# Designing an antibody against the molybdopterin synthase sulfur carrier subunit

Target, the molybdopterin synthase sulfur carrier subunit: MMKVLFFASYREQLNCNELMLSADEQPATLSELRKQLSEKGDDWREVMEDGRTLVAVNQAMTRRDAELKDGDEVAFFPPVTGG

Starting Fv, numbered sequentially along its heavy (H:) and light (L:) chains: VH: EVKLLESGPGLVAPSESLSITCTISGFSITEYDISWIRQPPGKGLEWLGVIWSDGDTDFNSLFKSRLSITRDNSKSQVFLEMDSLQTDDTAMYYCAKLDKETGILYWGQGTSVTVSS VL: EIVMTQSPKFMSTSIGDRVNITCKATQNVDFVVTWYQQKPGQSPQALIFLIMLYNTGVPARFTGSGSGTDFTLTINNVKSEDLADYFCLQNLQLPWTFGSGTKLEIK

Modelled complex:
Amino acid sequence: MMKVLFFASYREQLNCNELMLSADEQPATLSELRKQLSEKGDDWREVMEDGRTLVAVNQAMTRRDAELKDGDEVAFFPPVTGG
Amino acid sequence: EVKLLESGPGLVAPSESLSITCTISGFSITEYDISWIRQPPGKGLEWLGVIWSDGDTDFNSLFKSRLSITRDNSKSQVFLEMDSLQTDDTAMYYCAKLDKETGILYWGQGTSVTVSS
Amino acid sequence: EIVMTQSPKFMSTSIGDRVNITCKATQNVDFVVTWYQQKPGQSPQALIFLIMLYNTGVPARFTGSGSGTDFTLTINNVKSEDLADYFCLQNLQLPWTFGSGTKLEIK
Repeated sequence: MMKVLFFASYREQLNCNELMLSADEQPATLSELRKQLSEKGDDWREVMEDGRTLVAVNQAMTRRDAELKDGDEVAFFPPVTGG
Repeated sequence: EVKLLESGPGLVAPSESLSITCTISGFSITEYDISWIRQPPGKGLEWLGVIWSDGDTDFNSLFKSRLSITRDNSKSQVFLEMDSLQTDDTAMYYCAKLDKETGILYWGQGTSVTVSS
Repeated sequence: EIVMTQSPKFMSTSIGDRVNITCKATQNVDFVVTWYQQKPGQSPQALIFLIMLYNTGVPARFTGSGSGTDFTLTINNVKSEDLADYFCLQNLQLPWTFGSGTKLEIK
């Protein structure tokens, strides 16, 4: 299983705290995950296509595309508002 | 490798002014935001203010009337000046670099300032 | 100003124990919360940022959780080197404000 988590305002916007993806549903890369999730609806596309969205894989912040494997945990955060 | 090093006077008499220098190496100070924080002995941390990468400043309103933050880009130095010191201004003073993407502060080693008559 | 209320102020614990330290904000600080460790005689070092992400080199026994106004730092399997002061920071909104701190002592 792959776990996908959403934080802060994304939880309300997507009405979703987490998703569990079985092996048949798991994308091979973070880019493919964002595409897959963007197809779930307009709110999902807004989050996944926002270039400012912060992403972490296994609690480590990720700035580039990454390979994903079974057991990975992916988290999405809204952009940090600057000072 | 980025380093921040504070240097200050150590001992200051009441009603005098404080000047602390933060010397930065390993990056251009116009690329980063630099914040000042202090820690009185046995007490919590107090945010004093920030100089943003563009040179603008913001201050904690509790200290704003007494504080000035400036920089010298050619020397890679940021300066904290505080007027009218009292004994309760005794603290460890830190400069810290803000990572805008993560919100993490990277702290210098600090410099101790004692205000005593 | 956003007040960060941190508890406990002091904790005495044993090696191998699990410790929870909390910060509560008077207003929603979203997710812009960092936990710092300050060992005796040292400057603060970030452990956990954005509520739950580890900073580089931080042991997995440190974890963060929470949202909005309530935040927790958990130390699993406490070790002797964890003797330190711990505090949270919100820097979403000026003035930036720190939790009052927790002194962790090892029995």

Every structure and effect described here is computed, not measured.

## Trial 1

Problem: What do L:Phe49Lys and L:Leu50Asp do to the starting design, our first reference?

Solution: The pair is predicted to be harmful. Framework residue L:Phe49 packs against target Met61, and L:Leu50 in CDR-L2 against target Val80, but the variant cannot be placed reliably. Charges probably suit these nonpolar partners poorly, though neither mutation is tested alone.

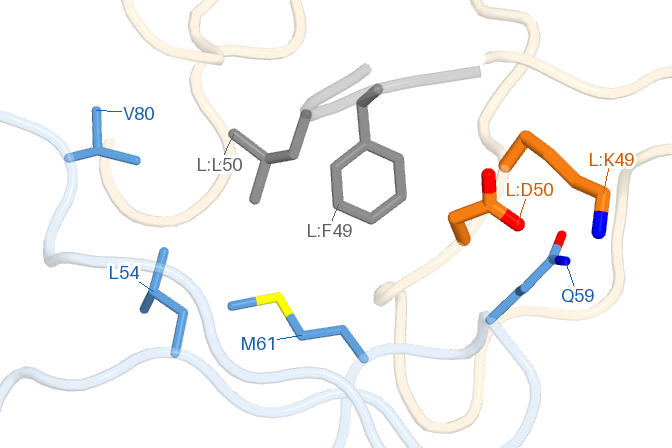
L:Phe49Lys and L:Leu50Asp overlaid on the earlier pose near target Met61 and Val80, with old side chains gray, new ones orange and target residues blue. Here and below, any dashes link polar atoms that lie close in one sampled model; the discussion ignores those that don't recur across predictions.

## Trial 2

Problem: How does L:Phe49Trp compare with the reference?

Solution: A weaker binder is expected. Tryptophan is also aromatic, yet no dependable pose emerges. Its larger ring may not fit where phenylalanine meets target Met61.

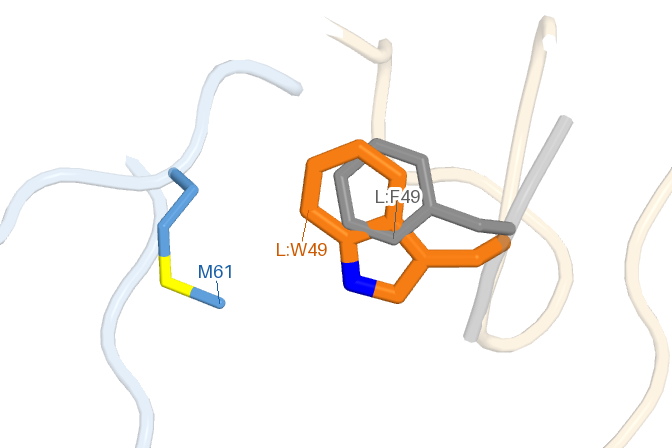
L:Phe49Trp beside target Met61.

## Trial 3

Problem: What follows from combining H:Thr102Tyr with L:Phe49Met?

Solution: Together they are predicted to be harmful. In the reference, H:Thr102 in CDR-H3 grazes target Met61, the partner of L:Phe49. The variant's placement is uncertain, and either added bulk or the lost phenylalanine ring could be responsible.

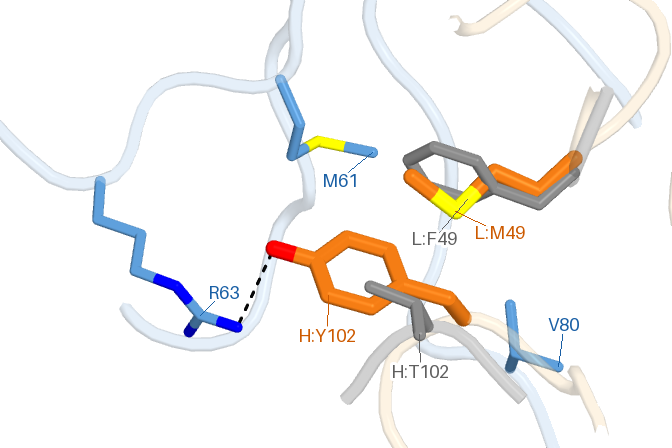
H:Thr102Tyr and L:Phe49Met with target Met61, Arg63 and Val80.

## Trial 4

Problem: What is the effect of L:Phe31Arg in CDR-L1?

Solution: This variant is expected to be a weaker binder. The original ring lies against target Ala8, Phe77, Pro78 and Val80, whereas arginine yields no convincing complex. A long, charged side chain seems ill suited to this nonpolar patch.

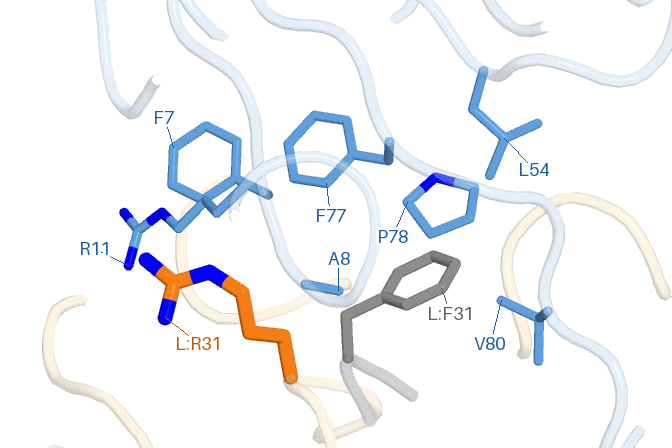
L:Phe31Arg among target Ala8, Arg11, Phe77, Pro78 and Val80.

## Trial 5

Problem: How does the design fare with H:Asp56Ser and L:Phe31His?

Solution: The pair is predicted to be helpful and becomes the reference. L:His31 gives up target Val80, keeps Ala8, Phe77 and Pro78, and hydrogen-bonds to the Pro78 backbone. Position H:56 in CDR-H2 has no consistent target contact before or after. A ring that both packs and bonds is a plausible explanation, but the two mutations' effects cannot be separated.

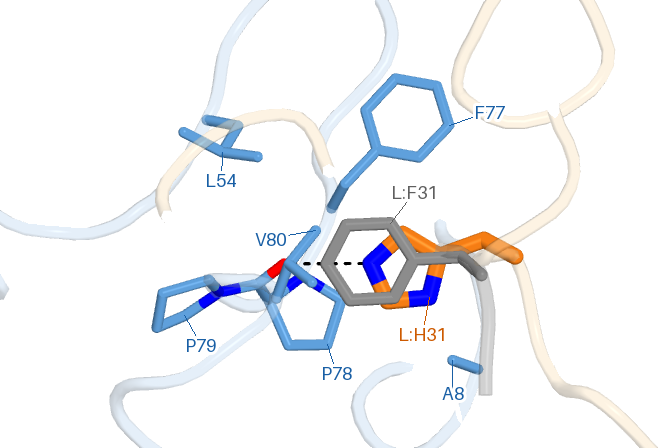
L:Phe31His with target Ala8, Phe77, Pro78 and Val80.

## Trial 6

Problem: What does L:Tyr54Arg do in CDR-L2?

Solution: It is predicted to be harmless, with no clear gain, so the reference stays. Arginine loses tyrosine's packing and side-chain hydrogen bond with target Gln59. The bond between their backbones survives and may be the more important link.

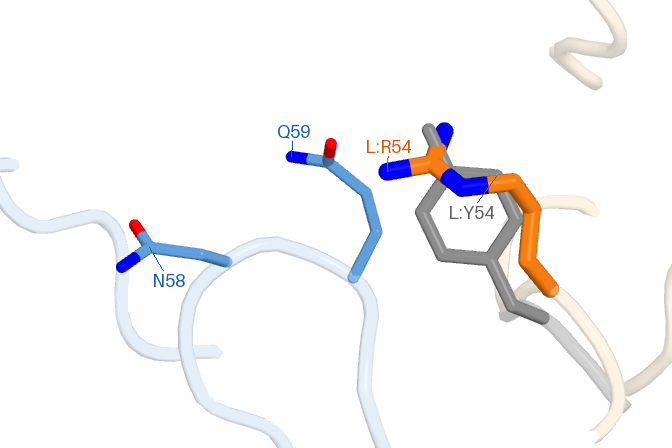
L:Tyr54Arg beside target Asn58 and Gln59.

## Trial 7

Problem: What happens with L:Met52Ser in CDR-L2?

Solution: The mutation is predicted to be harmful. Methionine packs against target Phe7, Gln59 and Phe77, while serine only brushes Gln59, probably being too short and polar to cover the rings. L:Tyr54 also gains contact with target Ala60 but loses its side-chain bond to Gln59.

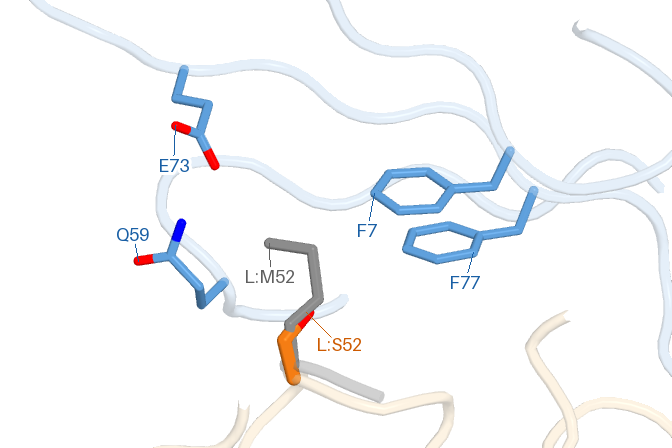
L:Met52Ser with target Phe7, Gln59 and Phe77.

## Trial 8

Problem: How does L:Leu53Phe in CDR-L2 affect the design?

Solution: A much weaker binder is expected. Leucine sits against target Ala56, Gln59 and Phe77, and with phenylalanine the antibody finds no settled position. The site may be too tight for a rigid ring.

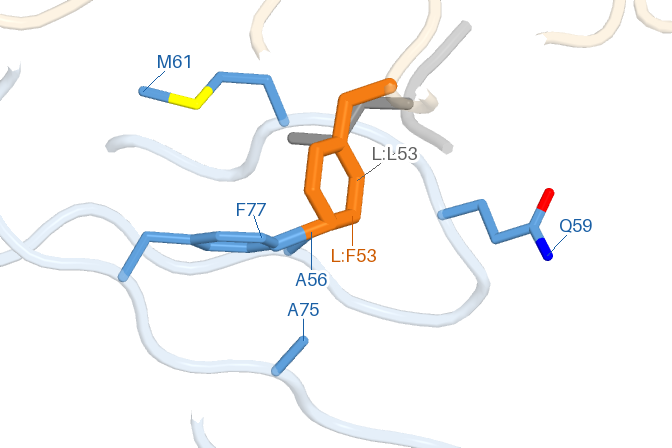
L:Leu53Phe with target Ala56, Gln59 and Phe77.

## Trial 9

Problem: What about L:Leu53Val?

Solution: Valine is predicted to be helpful and is carried forward in the new reference. It keeps target Ala56 and Phe77 and trades Gln59 for Ala60 and Met61. L:Leu50 gains target Leu54 and L:Met52 gains target Ala75, although H:Thr102 loses Met61. The smaller side chain may let the loop seat more snugly.

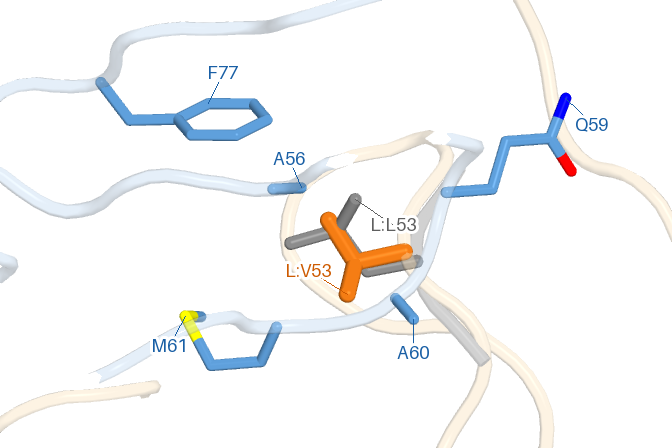
L:Leu53Val with target Ala56, Gln59, Ala60, Met61 and Phe77.

## Trial 10

Problem: What does L:His31Gly do?

Solution: It is predicted to be very harmful, and no trustworthy pose remains. Glycine has no side chain to pack against target Ala8, Phe77 and Pro78 or to bond with the Pro78 backbone. It may also loosen the loop.

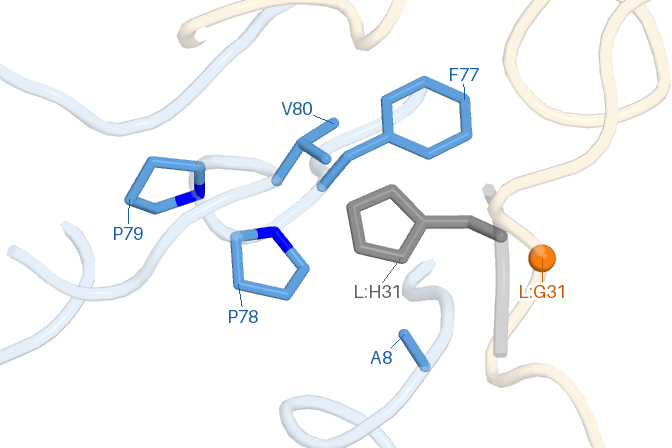
L:His31Gly with target Ala8, Phe77 and Pro78.

## Trial 11

Problem: How does L:Met52His compare with the reference?

Solution: The variant is expected to be a much weaker binder. Histidine retains target Phe7, Gln59 and Phe77, loses Ala75 and adds a hydrogen bond to Glu73. These contacts do not explain so large a drop, though a polar ring may fit less well than flexible, nonpolar methionine.

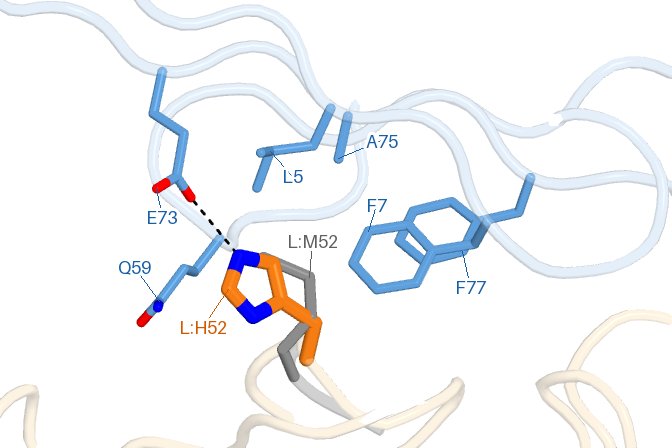
L:Met52His with target Phe7, Glu73, Ala75 and Phe77.

## Trial 12

Problem: What results from L:Ile51Phe together with L:Tyr54Val?

Solution: This CDR-L2 combination is predicted to be harmful. Position L:51 still meets target Phe7, while L:Val54 keeps the backbone bond to target Gln59 but stops packing on Gln59 and Ala60. Elsewhere, L:His31 loses target Ala8, L:Met52 loses target Ala75, and H:Lys100 gains a backbone bond to target Val80. The interface may have shifted, and either mutation could be the cause.

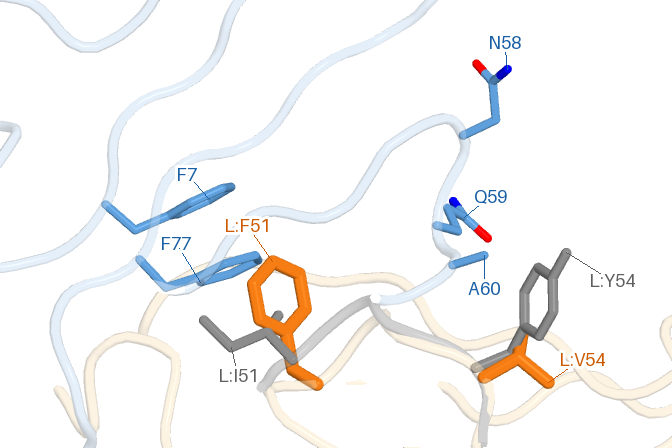
L:Ile51Phe and L:Tyr54Val with target Phe7, Gln59 and Ala60.

## Trial 13

Problem: What is the effect of H:Lys100Ile in CDR-H3?

Solution: Expect a weaker binder. Lysine makes only glancing contact with target Val80, while isoleucine forms a hydrogen bond to target Thr81 involving the backbone. The contacts leave the decline unexplained.

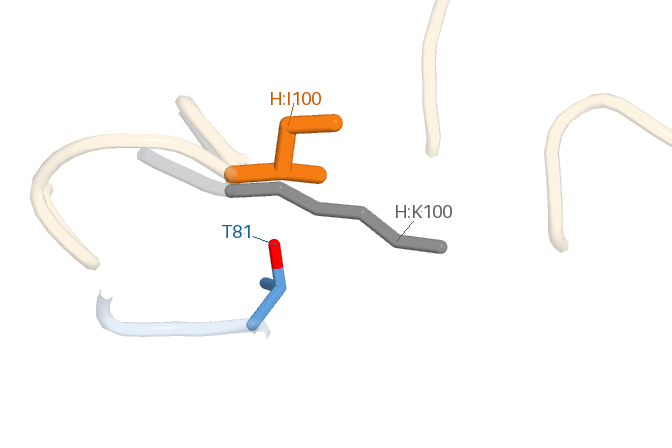
H:Lys100Ile beside target Thr81.

## Trial 14

Problem: How does the design respond to L:Tyr54Asp?

Solution: Aspartate is predicted to be harmless but brings no advance, so tyrosine stays. Packing on target Gln59 and Ala60 disappears while the backbone bond to Gln59 holds, suggesting that the ring is dispensable.

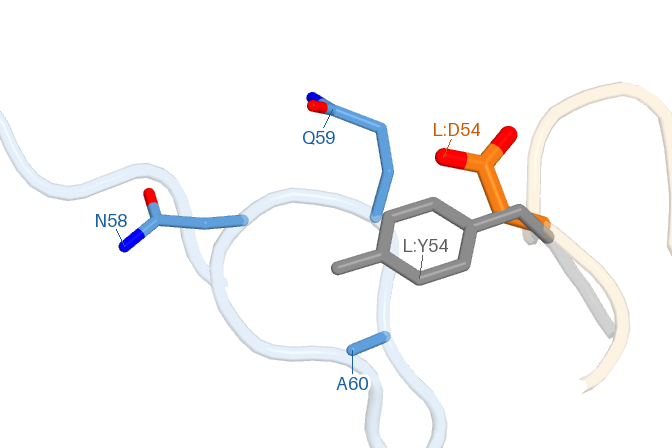
L:Tyr54Asp with target Asn58, Gln59 and Ala60.

## Trial 15

Problem: What do L:Val53Ser and L:Tyr54Thr do together?

Solution: They are predicted to be very harmful, leaving the binding pose unresolved. In the reference, these positions cover target Ala56, Gln59, Ala60, Met61 and Phe77. Since L:54 tolerates other replacements, losing valine's nonpolar packing is the likelier cause, although this trial does not isolate it.

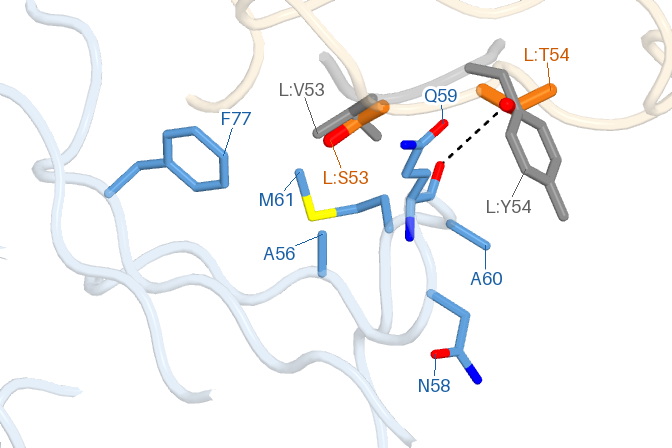
L:Val53Ser and L:Tyr54Thr with target Ala56, Gln59, Ala60, Met61 and Phe77.

## Trial 16

Problem: What comes of L:Leu94Phe in CDR-L3?

Solution: The mutation is predicted to be harmless, making little difference, and is not kept. Leucine only skims target Gly83, and phenylalanine makes no lasting contact. This position appears peripheral.

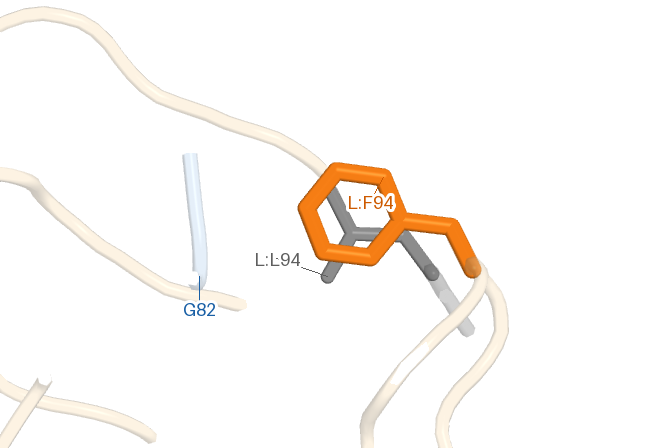
L:Leu94Phe near target Gly82.

## Trial 17

Problem: What does L:Tyr54Arg do in the current reference, which carries L:Val53?

Solution: Here it is expected to give a stronger binder, and it becomes the reference. Tyrosine packs on target Gln59 and Ala60 but bonds only through its backbone. Arginine gives up Ala60, keeps the Gln59 packing and backbone bond, and adds a side-chain hydrogen bond to Gln59. The same mutation is neutral in trial 6, so the neighbouring valine may position it more favorably.

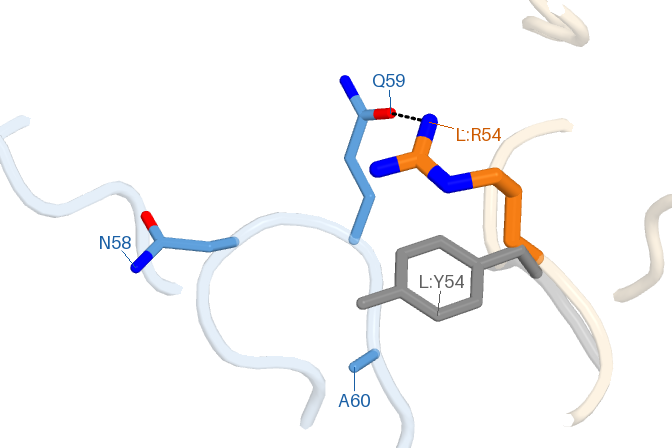
L:Tyr54Arg with target Asn58, Gln59 and Ala60.

## What this target wants from a binder

The best design carries H:Asp56Ser, L:Phe31His, L:Leu53Val and L:Tyr54Arg: VH: EVKLLESGPGLVAPSESLSITCTISGFSITEYDISWIRQPPGKGLEWLGVIWSDGSTDFNSLFKSRLSITRDNSKSQVFLEMDSLQTDDTAMYYCAKLDKETGILYWGQGTSVTVSS VL: EIVMTQSPKFMSTSIGDRVNITCKATQNVDHVVTWYQQKPGQSPQALIFLIMVRNTGVPARFTGSGSGTDFTLTINNVKSEDLADYFCLQNLQLPWTFGSGTKLEIK

It is expected to be a much stronger binder than the starting design, and its interface is modelled with moderate confidence.

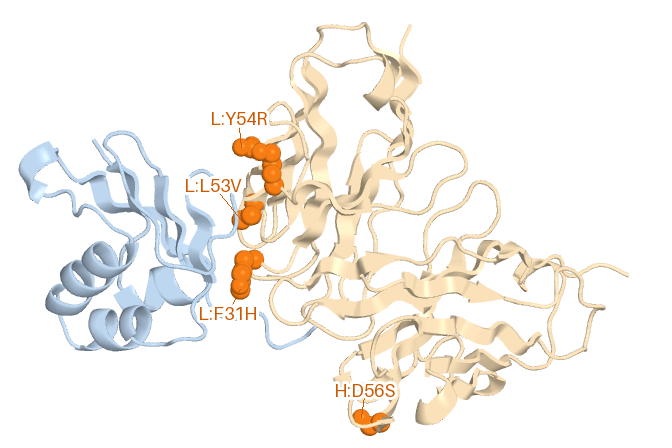
The final complex, with the target pale blue, the binder pale orange and side chains that differ from the start as orange spheres.

The light chain carries most of the interface, covering a largely nonpolar surface around target Phe77. The predictions favor compact, nonpolar valine at L:53 against target Ala56, Ala60, Met61 and Phe77, flexible methionine at L:52, and phenylalanine at L:49 against target Met61. At L:31 they favor a ring, with histidine also bonding to the target Pro78 backbone. Position L:54 holds target Gln59 through its backbone and tolerates varied side chains, with arginine preferred alongside L:Val53.

The best design also retains nonpolar L:Val32, L:Leu50 and L:Ile51. On the heavy chain, H:Glu101 forms a salt bridge with target Arg63 and H:Trp52 packs on target Gly83, though neither is tested by mutation.

The predictions disfavor larger rings at L:49 or L:53, serine or histidine at L:52, arginine or glycine at L:31, isoleucine at H:100, and charges introduced together at L:49 and L:50. A new hydrogen bond alone does not ensure a predicted gain, and a mutation's value can depend on its neighbours.